# Nanobody replacements against ClpS

The target is the ATP-dependent Clp protease adapter protein ClpS: MVKEVPDQTPNNDEEGVITKEPPKSKKRKKPQKPGKFAVILHNDDYTPMEFVVYALQEVFNHPFDRAERIMLSVHKEGMGVAGIYRLEIAETKAYETAELAKENQYPLKITIEEIVE

The starting nanobody is: QVQLQESGGGLVQPGGSLRLSCAASGSNIKYSLLGWYRQAPGKQREQVATINLFGSTNYADSVKGRFTISRDNAKNTVYLQMNSLKPEDTAVYYCNAREPRLRRLGENSWGQGTQVTVSS

Modelled complex:
Amino acid sequence: MVKEVPDQTPNNDEEGVITKEPPKSKKRKKPQKPGKFAVILHNDDYTPMEFVVYALQEVFNHPFDRAERIMLSVHKEGMGVAGIYRLEIAETKAYETAELAKENQYPLKITIEEIVE
Amino acid sequence: QVQLQESGGGLVQPGGSLRLSCAASGSNIKYSLLGWYRQAPGKQREQVATINLFGSTNYADSVKGRFTISRDNAKNTVYLQMNSLKPEDTAVYYCNAREPRLRRLGENSWGQGTQVTVSS
């Protein structure tokens, strides 16, 4: 089961219009309020704390004190929220963080989770 | 990857004071567990004091109330203030750093040591 793929339950077009109704198009969902997504950093045995603070400052533009608090959350709670964005930005931030970790040969795991309000 | 260099050792009379310094280079020690250890001739190296990233300290019973560990992250340096020195404090003093990883502490880094001699 893929947690990152929302249920695509179709919203049917309205029925009963006498005028020209467009062909039953693909089961597209109507646009809704754009979702918000959390970029999550996960704990591991090998990534230095200093690197995580650096990444939070460089990729997520957090001031030092906030970057430190997030890093400590990863350490103490097993995960921490690096930022909350629309999907496209969340994906870009996750990618940039993963590439930075890869360059330094750290196994830092980054995930994206939809926030349901 | 962090390199540690101790200084401030020397000869001192009983009851005297010394301040040891340990300068770090090559890496930032801000998040490291830092410590001072000592080894007297013929004895095993023993922990004297540690200080973690939050500033919480631990001391060997034999030095409590006489020694104070501190850190200056801006200068990338850790200190040991030694007061009321006794002949049994005579030893080579070593600085230690352990860089924390997200879940656990990393490997030890050691300095080369500085001699402290307490003698009348």

The site on ClpS takes in H42 on a strand, the N43–P48 loop, helical residues including M49, E50, F51, V52, Y54, F64, E68, V74 and H75, and a loop bearing Y106. All structures and outcomes here are model predictions, not experimental results. Numbering is sequential along each chain rather than by an antibody scheme. Each variant is compared with the current lead, initially the starting nanobody, which has no reliable modelled placement on ClpS.

## Y31W+P100L

Q: What comes of a larger ring in CDR1 and a leucine in CDR3?

A: The variant ranks lower. Neither it nor the start docks convincingly, so contacts cannot explain the drop.

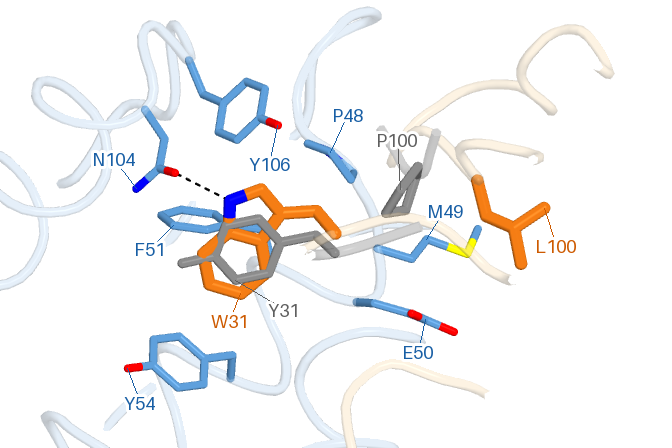
Y31W+P100L near target P48, F51 and Y106, with the old binder overlaid on the new pose, old side chains gray, new ones orange and target residues blue. Only one of the repeated predictions is pictured each time, with dashes for its possible hydrogen bonds; the text goes by what most predictions agree on, which may be fewer bonds.

## N52R

Q: How does a positive charge in CDR2 fare?

A: It is predicted to diminish binding. The placement remains uncertain, leaving no structural explanation.

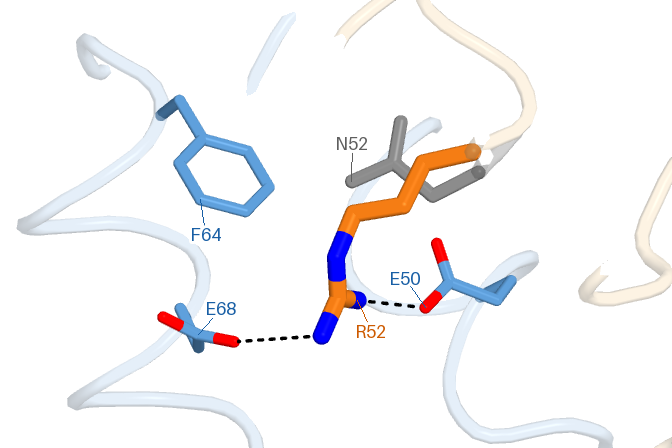
N52R near target E50, F64 and E68, with the old binder overlaid on the new pose.

## F54M+R101S

Q: What if CDR2 gives up a ring and CDR3 a charge?

A: The modelled interaction gets weaker. Again there are no dependable contacts to compare.

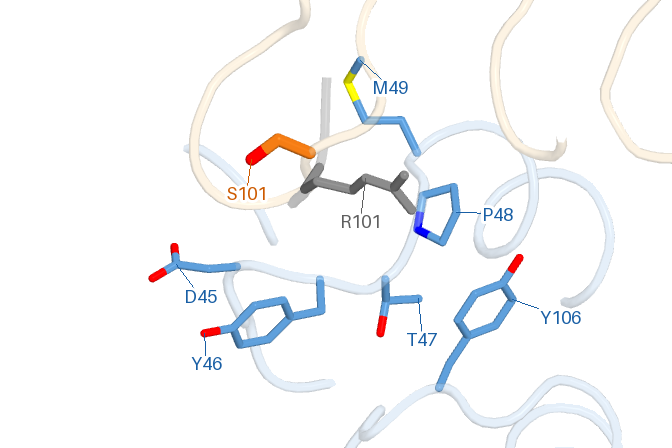
R101S near target D45, Y46 and T47.

## Y31W+N52R

Q: What do the tryptophan and arginine do together?

A: They are predicted to boost binding, and the variant becomes the current lead. A defined pose appears: binder W31 rests against target P48, E50, F51, Y54 and Y106, while binder R52 forms salt bridges with target E50 and E68 and touches F64. A broad indole suits this largely aromatic patch, and arginine can span neighboring acids. Since N52R alone ranks lower, its value seems to depend on W31.

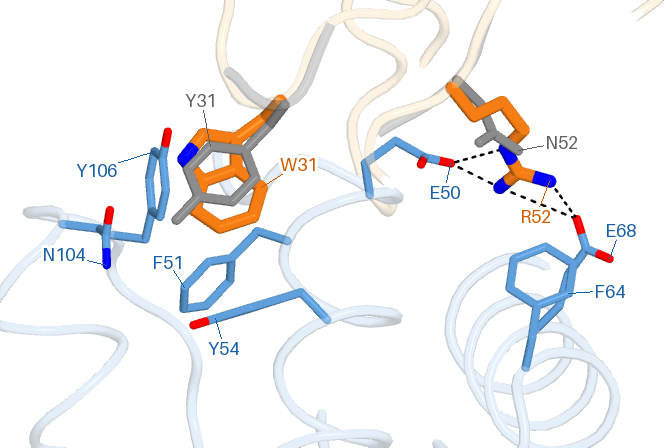
Y31W+N52R near target E50, F51, E68 and Y106, with the old binder overlaid on the new pose.

## R101L+R103K

Q: What follows from exchanging two CDR3 arginines?

A: The variant ranks lower and has no settled pose. In the lead, binder R101 lies along target D45–T47 and hydrogen-bonds to the Y46 backbone, while binder R103 contacts target N43 and D44 and pairs with D45. Leucine cannot make that side-chain hydrogen bond, and lysine keeps the charge with different geometry. Either could matter.

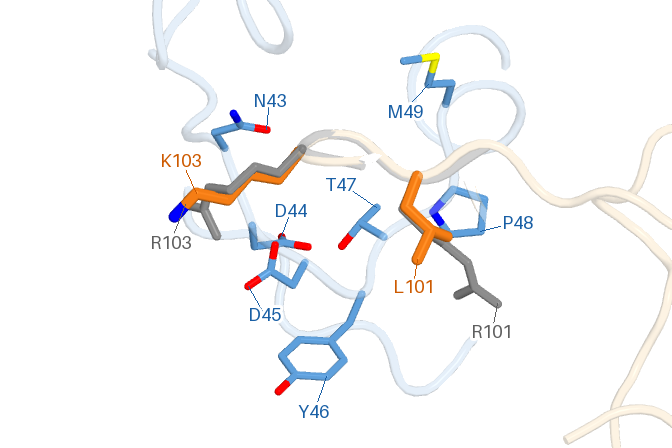
R101L+R103K beside the target's N43–M49 stretch.

## F54L+L102P

Q: How do leucine in CDR2 and proline in CDR3 compare with the lead?

A: They are predicted to destabilize the complex greatly, leaving the pose unresolved. In the lead, binder F54 meets target Y54 and Q57. Binder L102 nestles among target N43, D44, T47, V52 and V74, and its backbone bonds to T47 and H75. Proline lacks a backbone NH and may disrupt this arrangement, though the lost ring could contribute.

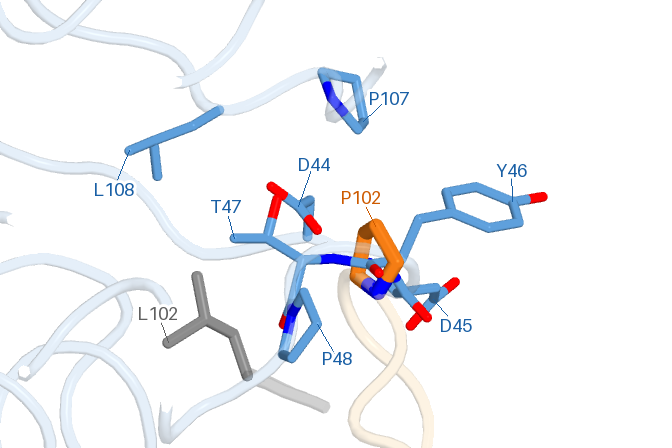
L102P near target D44–P48, with the variant overlaid on the earlier design's pose.

## E99F+P100M

Q: What happens with two large hydrophobic side chains in CDR3?

A: The modelled interaction gets much weaker, with no trustworthy placement. The lead's E99 touches target P48, and its P100 sits against target M49, with a hydrogen bond between their backbones. Extra bulk or the loss of proline's rigidity may upset this close approach.

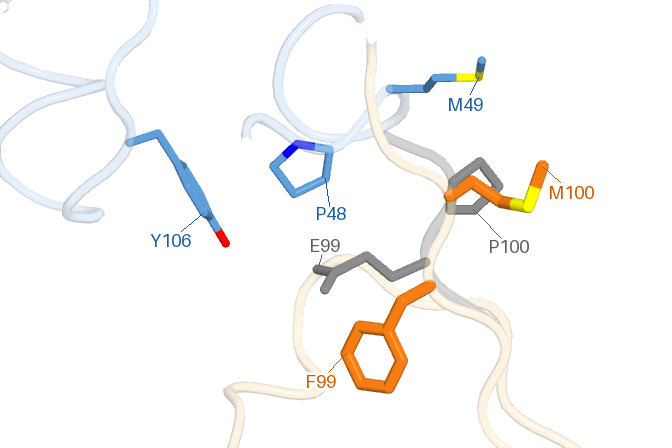
E99F+P100M near target P48, M49 and Y106.

## W31Y+R103K

Q: What about restoring tyrosine in CDR1 alongside lysine in CDR3?

A: This ranks lower and no longer docks clearly. Tyrosine offers less surface to the target's P48, F51 and Y106, consistent with the result for N52R alone. Lysine may also alter the pairing with target D45.

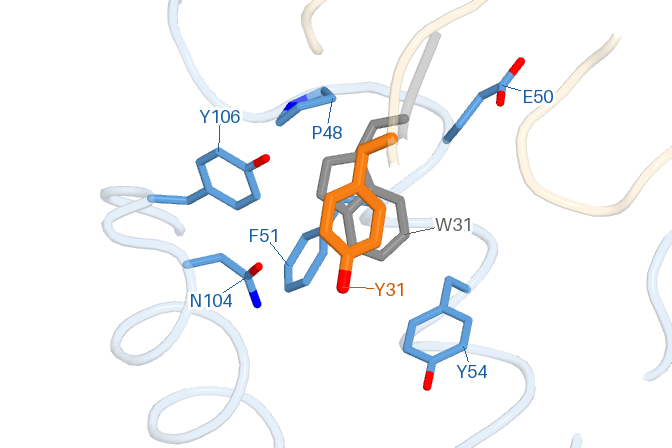
W31Y near target P48, F51, Y54 and Y106.

## K30I

Q: What does trading a CDR1 lysine for isoleucine do?

A: It is predicted to stabilize the complex and is carried forward. Neither side chain touches ClpS consistently, so direct contacts do not explain the gain. An effect on the loop holding binder W31 is possible.

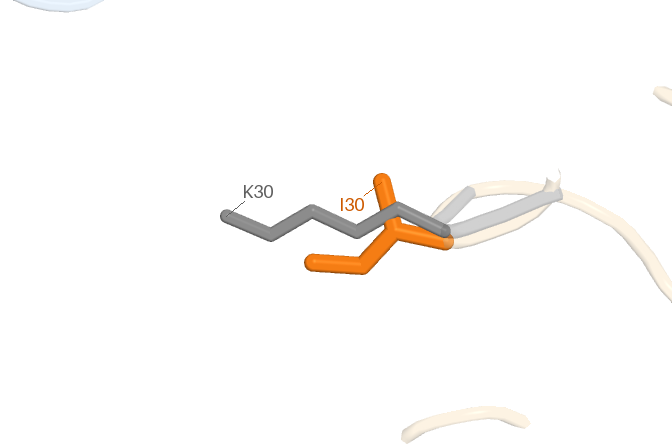
K30I, with no target residue close enough to draw.

## W31F+R103Q

Q: How does a smaller ring combine with a neutral amide?

A: Predicted binding diminishes sharply, and the pose becomes uncertain. In the current lead, binder W31 also hydrogen-bonds to target Y106, which a phenylalanine side chain cannot do. Glutamine gives up binder R103's salt bridge to target D45. The two effects cannot be separated.

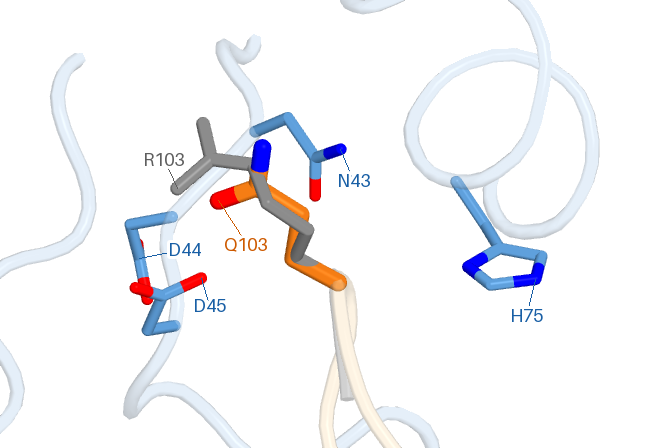
R103Q near target N43, D44, D45 and H75.

## F54L+L102F

Q: What if these leucine and phenylalanine side chains trade places?

A: The variant ranks far lower and lacks a dependable pose. Binder F54 now lies against target Y54 and F64 in the lead, so leucine removes an aromatic partner. A ring at binder position 102 may also fit poorly beside target V52 and V74.

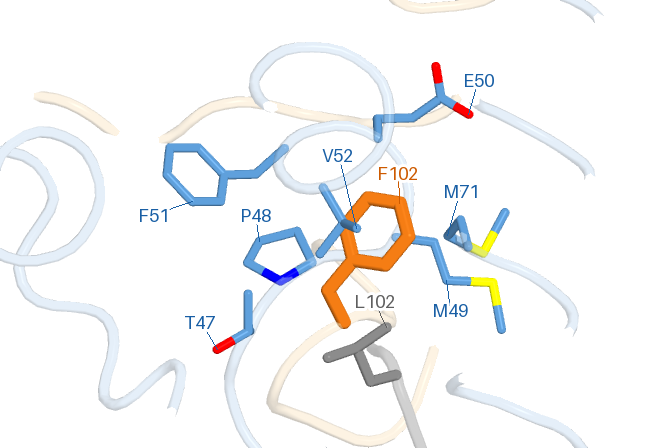
L102F near target T47, V52 and M71, with the variant overlaid on the earlier design's pose.

## L33R+R104G

Q: What results from adding an arginine to CDR1 and removing one from CDR3?

A: The modelled interaction gets stronger, making this the current lead. Binder L33 has no lasting contact, whereas R33 adds a second salt bridge to target E50. Binder G104 only grazes target D44 and D45, where R104 lay against D45. The pose moves, and binder R101 loses its hydrogen bond to target Y46. The new charge pair plausibly helps, though glycine's flexibility may too.

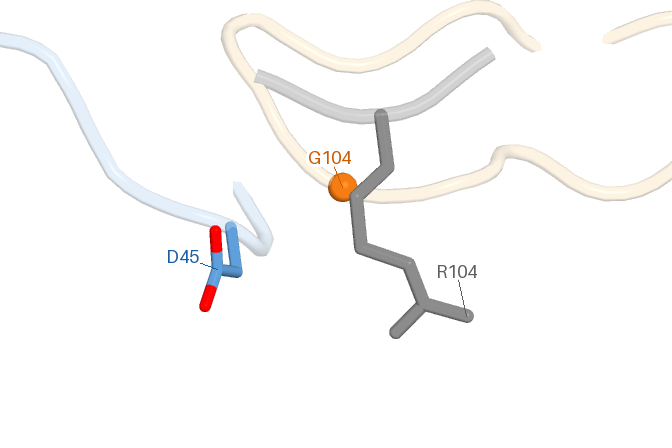
R104G beside target D45.

## R33E+R103Y

Q: How do an acid in CDR1 and a tyrosine in CDR3 fare?

A: They are predicted to diminish binding severely, and no clear pose survives. Glutamate at binder position 33 would probably repel target E50, while tyrosine cannot keep the salt bridge to target D45.

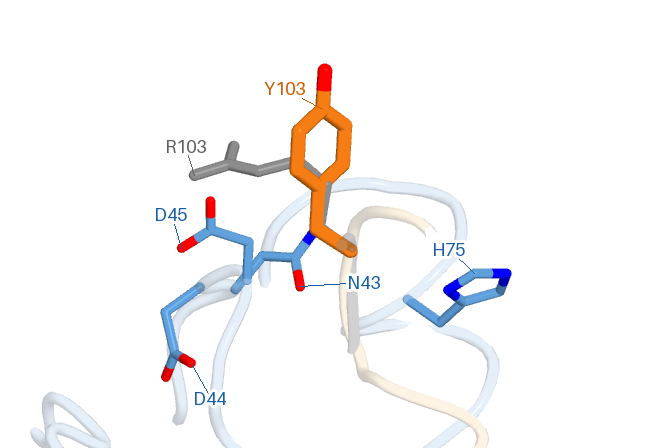
R103Y near target N43, D44, D45 and H75.

## R52Y+L102H

Q: What happens with polar rings in CDR2 and CDR3?

A: The variant ranks much lower, its placement in doubt. Tyrosine forfeits binder R52's salt bridges to target E50 and E68. Histidine may be a poor match for the target valines around binder L102.

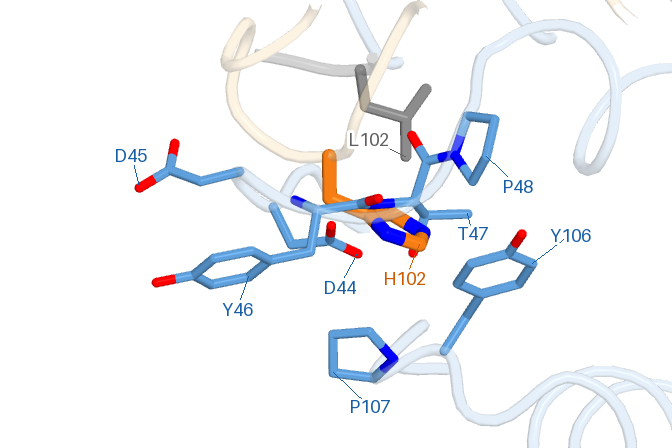
L102H near target D44–P48 and Y106, with the variant overlaid on the earlier design's pose.

## R52S+G104Q

Q: What about shortening binder position 52 while lengthening 104?

A: The complex is predicted to be strongly destabilized, with no defined pose. Serine is uncharged and probably too short to span target E50 and E68. Glutamine may also restrict a CDR3 shape that glycine allows.

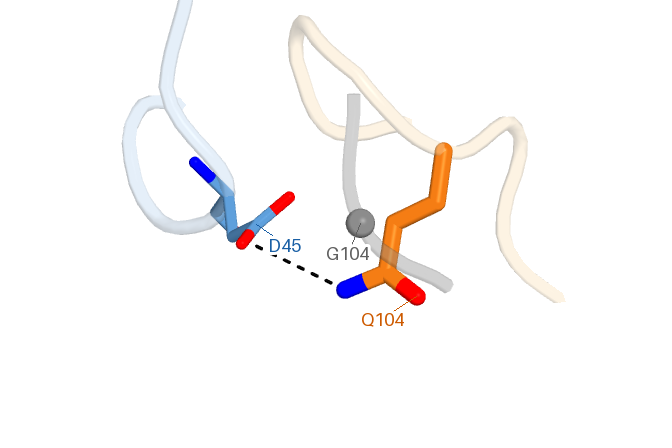
G104Q beside target D45.

## L53G+R103N

Q: What do glycine in CDR2 and asparagine in CDR3 bring?

A: They are predicted to boost binding, and both are kept. Binder L53 makes no regular contact, but the G53 backbone hydrogen-bonds to target E50. Binder N103 retains the backbone bond to target D44 and replaces the D45 salt bridge with a hydrogen bond. As the pose adjusts, binder S56 meets target F64. Neither replacement can take sole credit, but a charge at 103 appears dispensable.

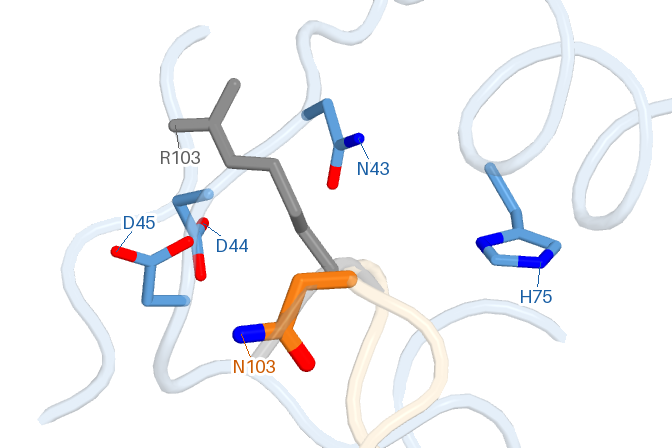
R103N near target N43, D44, D45 and H75.

## G53S+L102Y

Q: What follows from serine in CDR2 and tyrosine in CDR3?

A: The modelled interaction gets far weaker, and the docking becomes unreliable. Serine may hinder binder G53's backbone approach to target E50, and tyrosine may crowd the space that binder L102 fills.

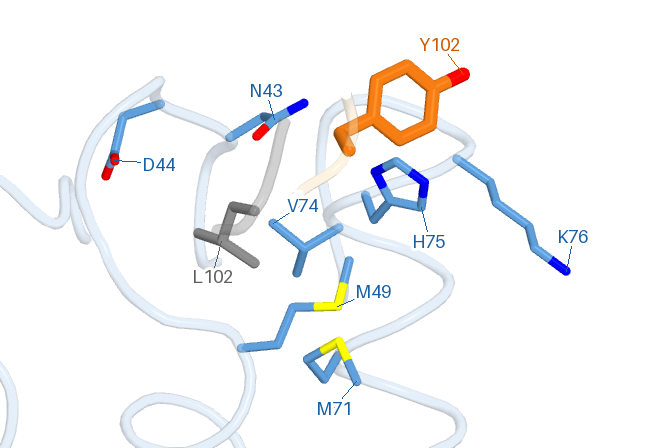
L102Y near target N43, D44, V74 and H75.

## The resulting design

The best design overall carries K30I+Y31W+L33R+N52R+L53G+R103N+R104G. It ranks far higher than the start, and its predicted interface is confident.

Its sequence is: QVQLQESGGGLVQPGGSLRLSCAASGSNIIWSRLGWYRQAPGKQREQVATIRGFGSTNYADSVKGRFTISRDNAKNTVYLQMNSLKPEDTAVYYCNAREPRLNGLGENSWGQGTQVTVSS

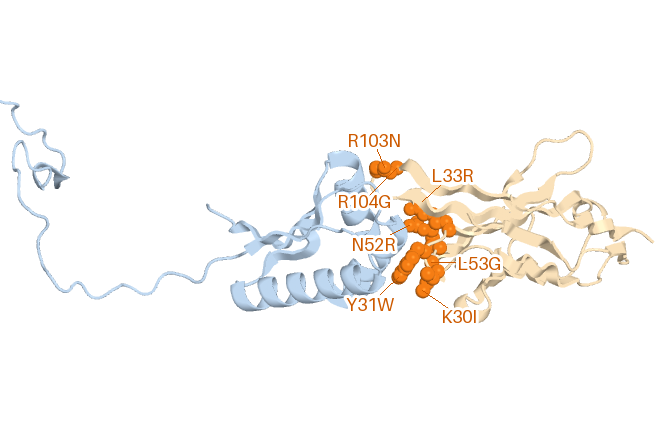
The final complex, with the target pale blue, the binder pale orange and side chains that differ from the start as orange spheres.

## What ClpS wants from a binder

The predictions favor tryptophan at binder position 31, against target P48, F51, Y54 and Y106. They pair it with arginines at 33 and 52, which converge on target E50, the latter also reaching E68. Binder G53 adds a backbone bond to E50, and binder F54 meets target Y54. Isoleucine at 30 is favored without a direct contact.

In CDR3, they favor keeping E99, P100, R101 and L102 along the target's N43–M49 stretch, with leucine reaching target V52 and V74 and backbone hydrogen bonds securing the loop. Asparagine at 103 can engage target D45, with glycine following at 104.

The predictions discourage smaller rings at 31, an acid at 33, loss of charge at 52, loss of the ring at 54, and proline or aromatic side chains at 102. These warnings come from paired replacements, so each is an inference about the individual position.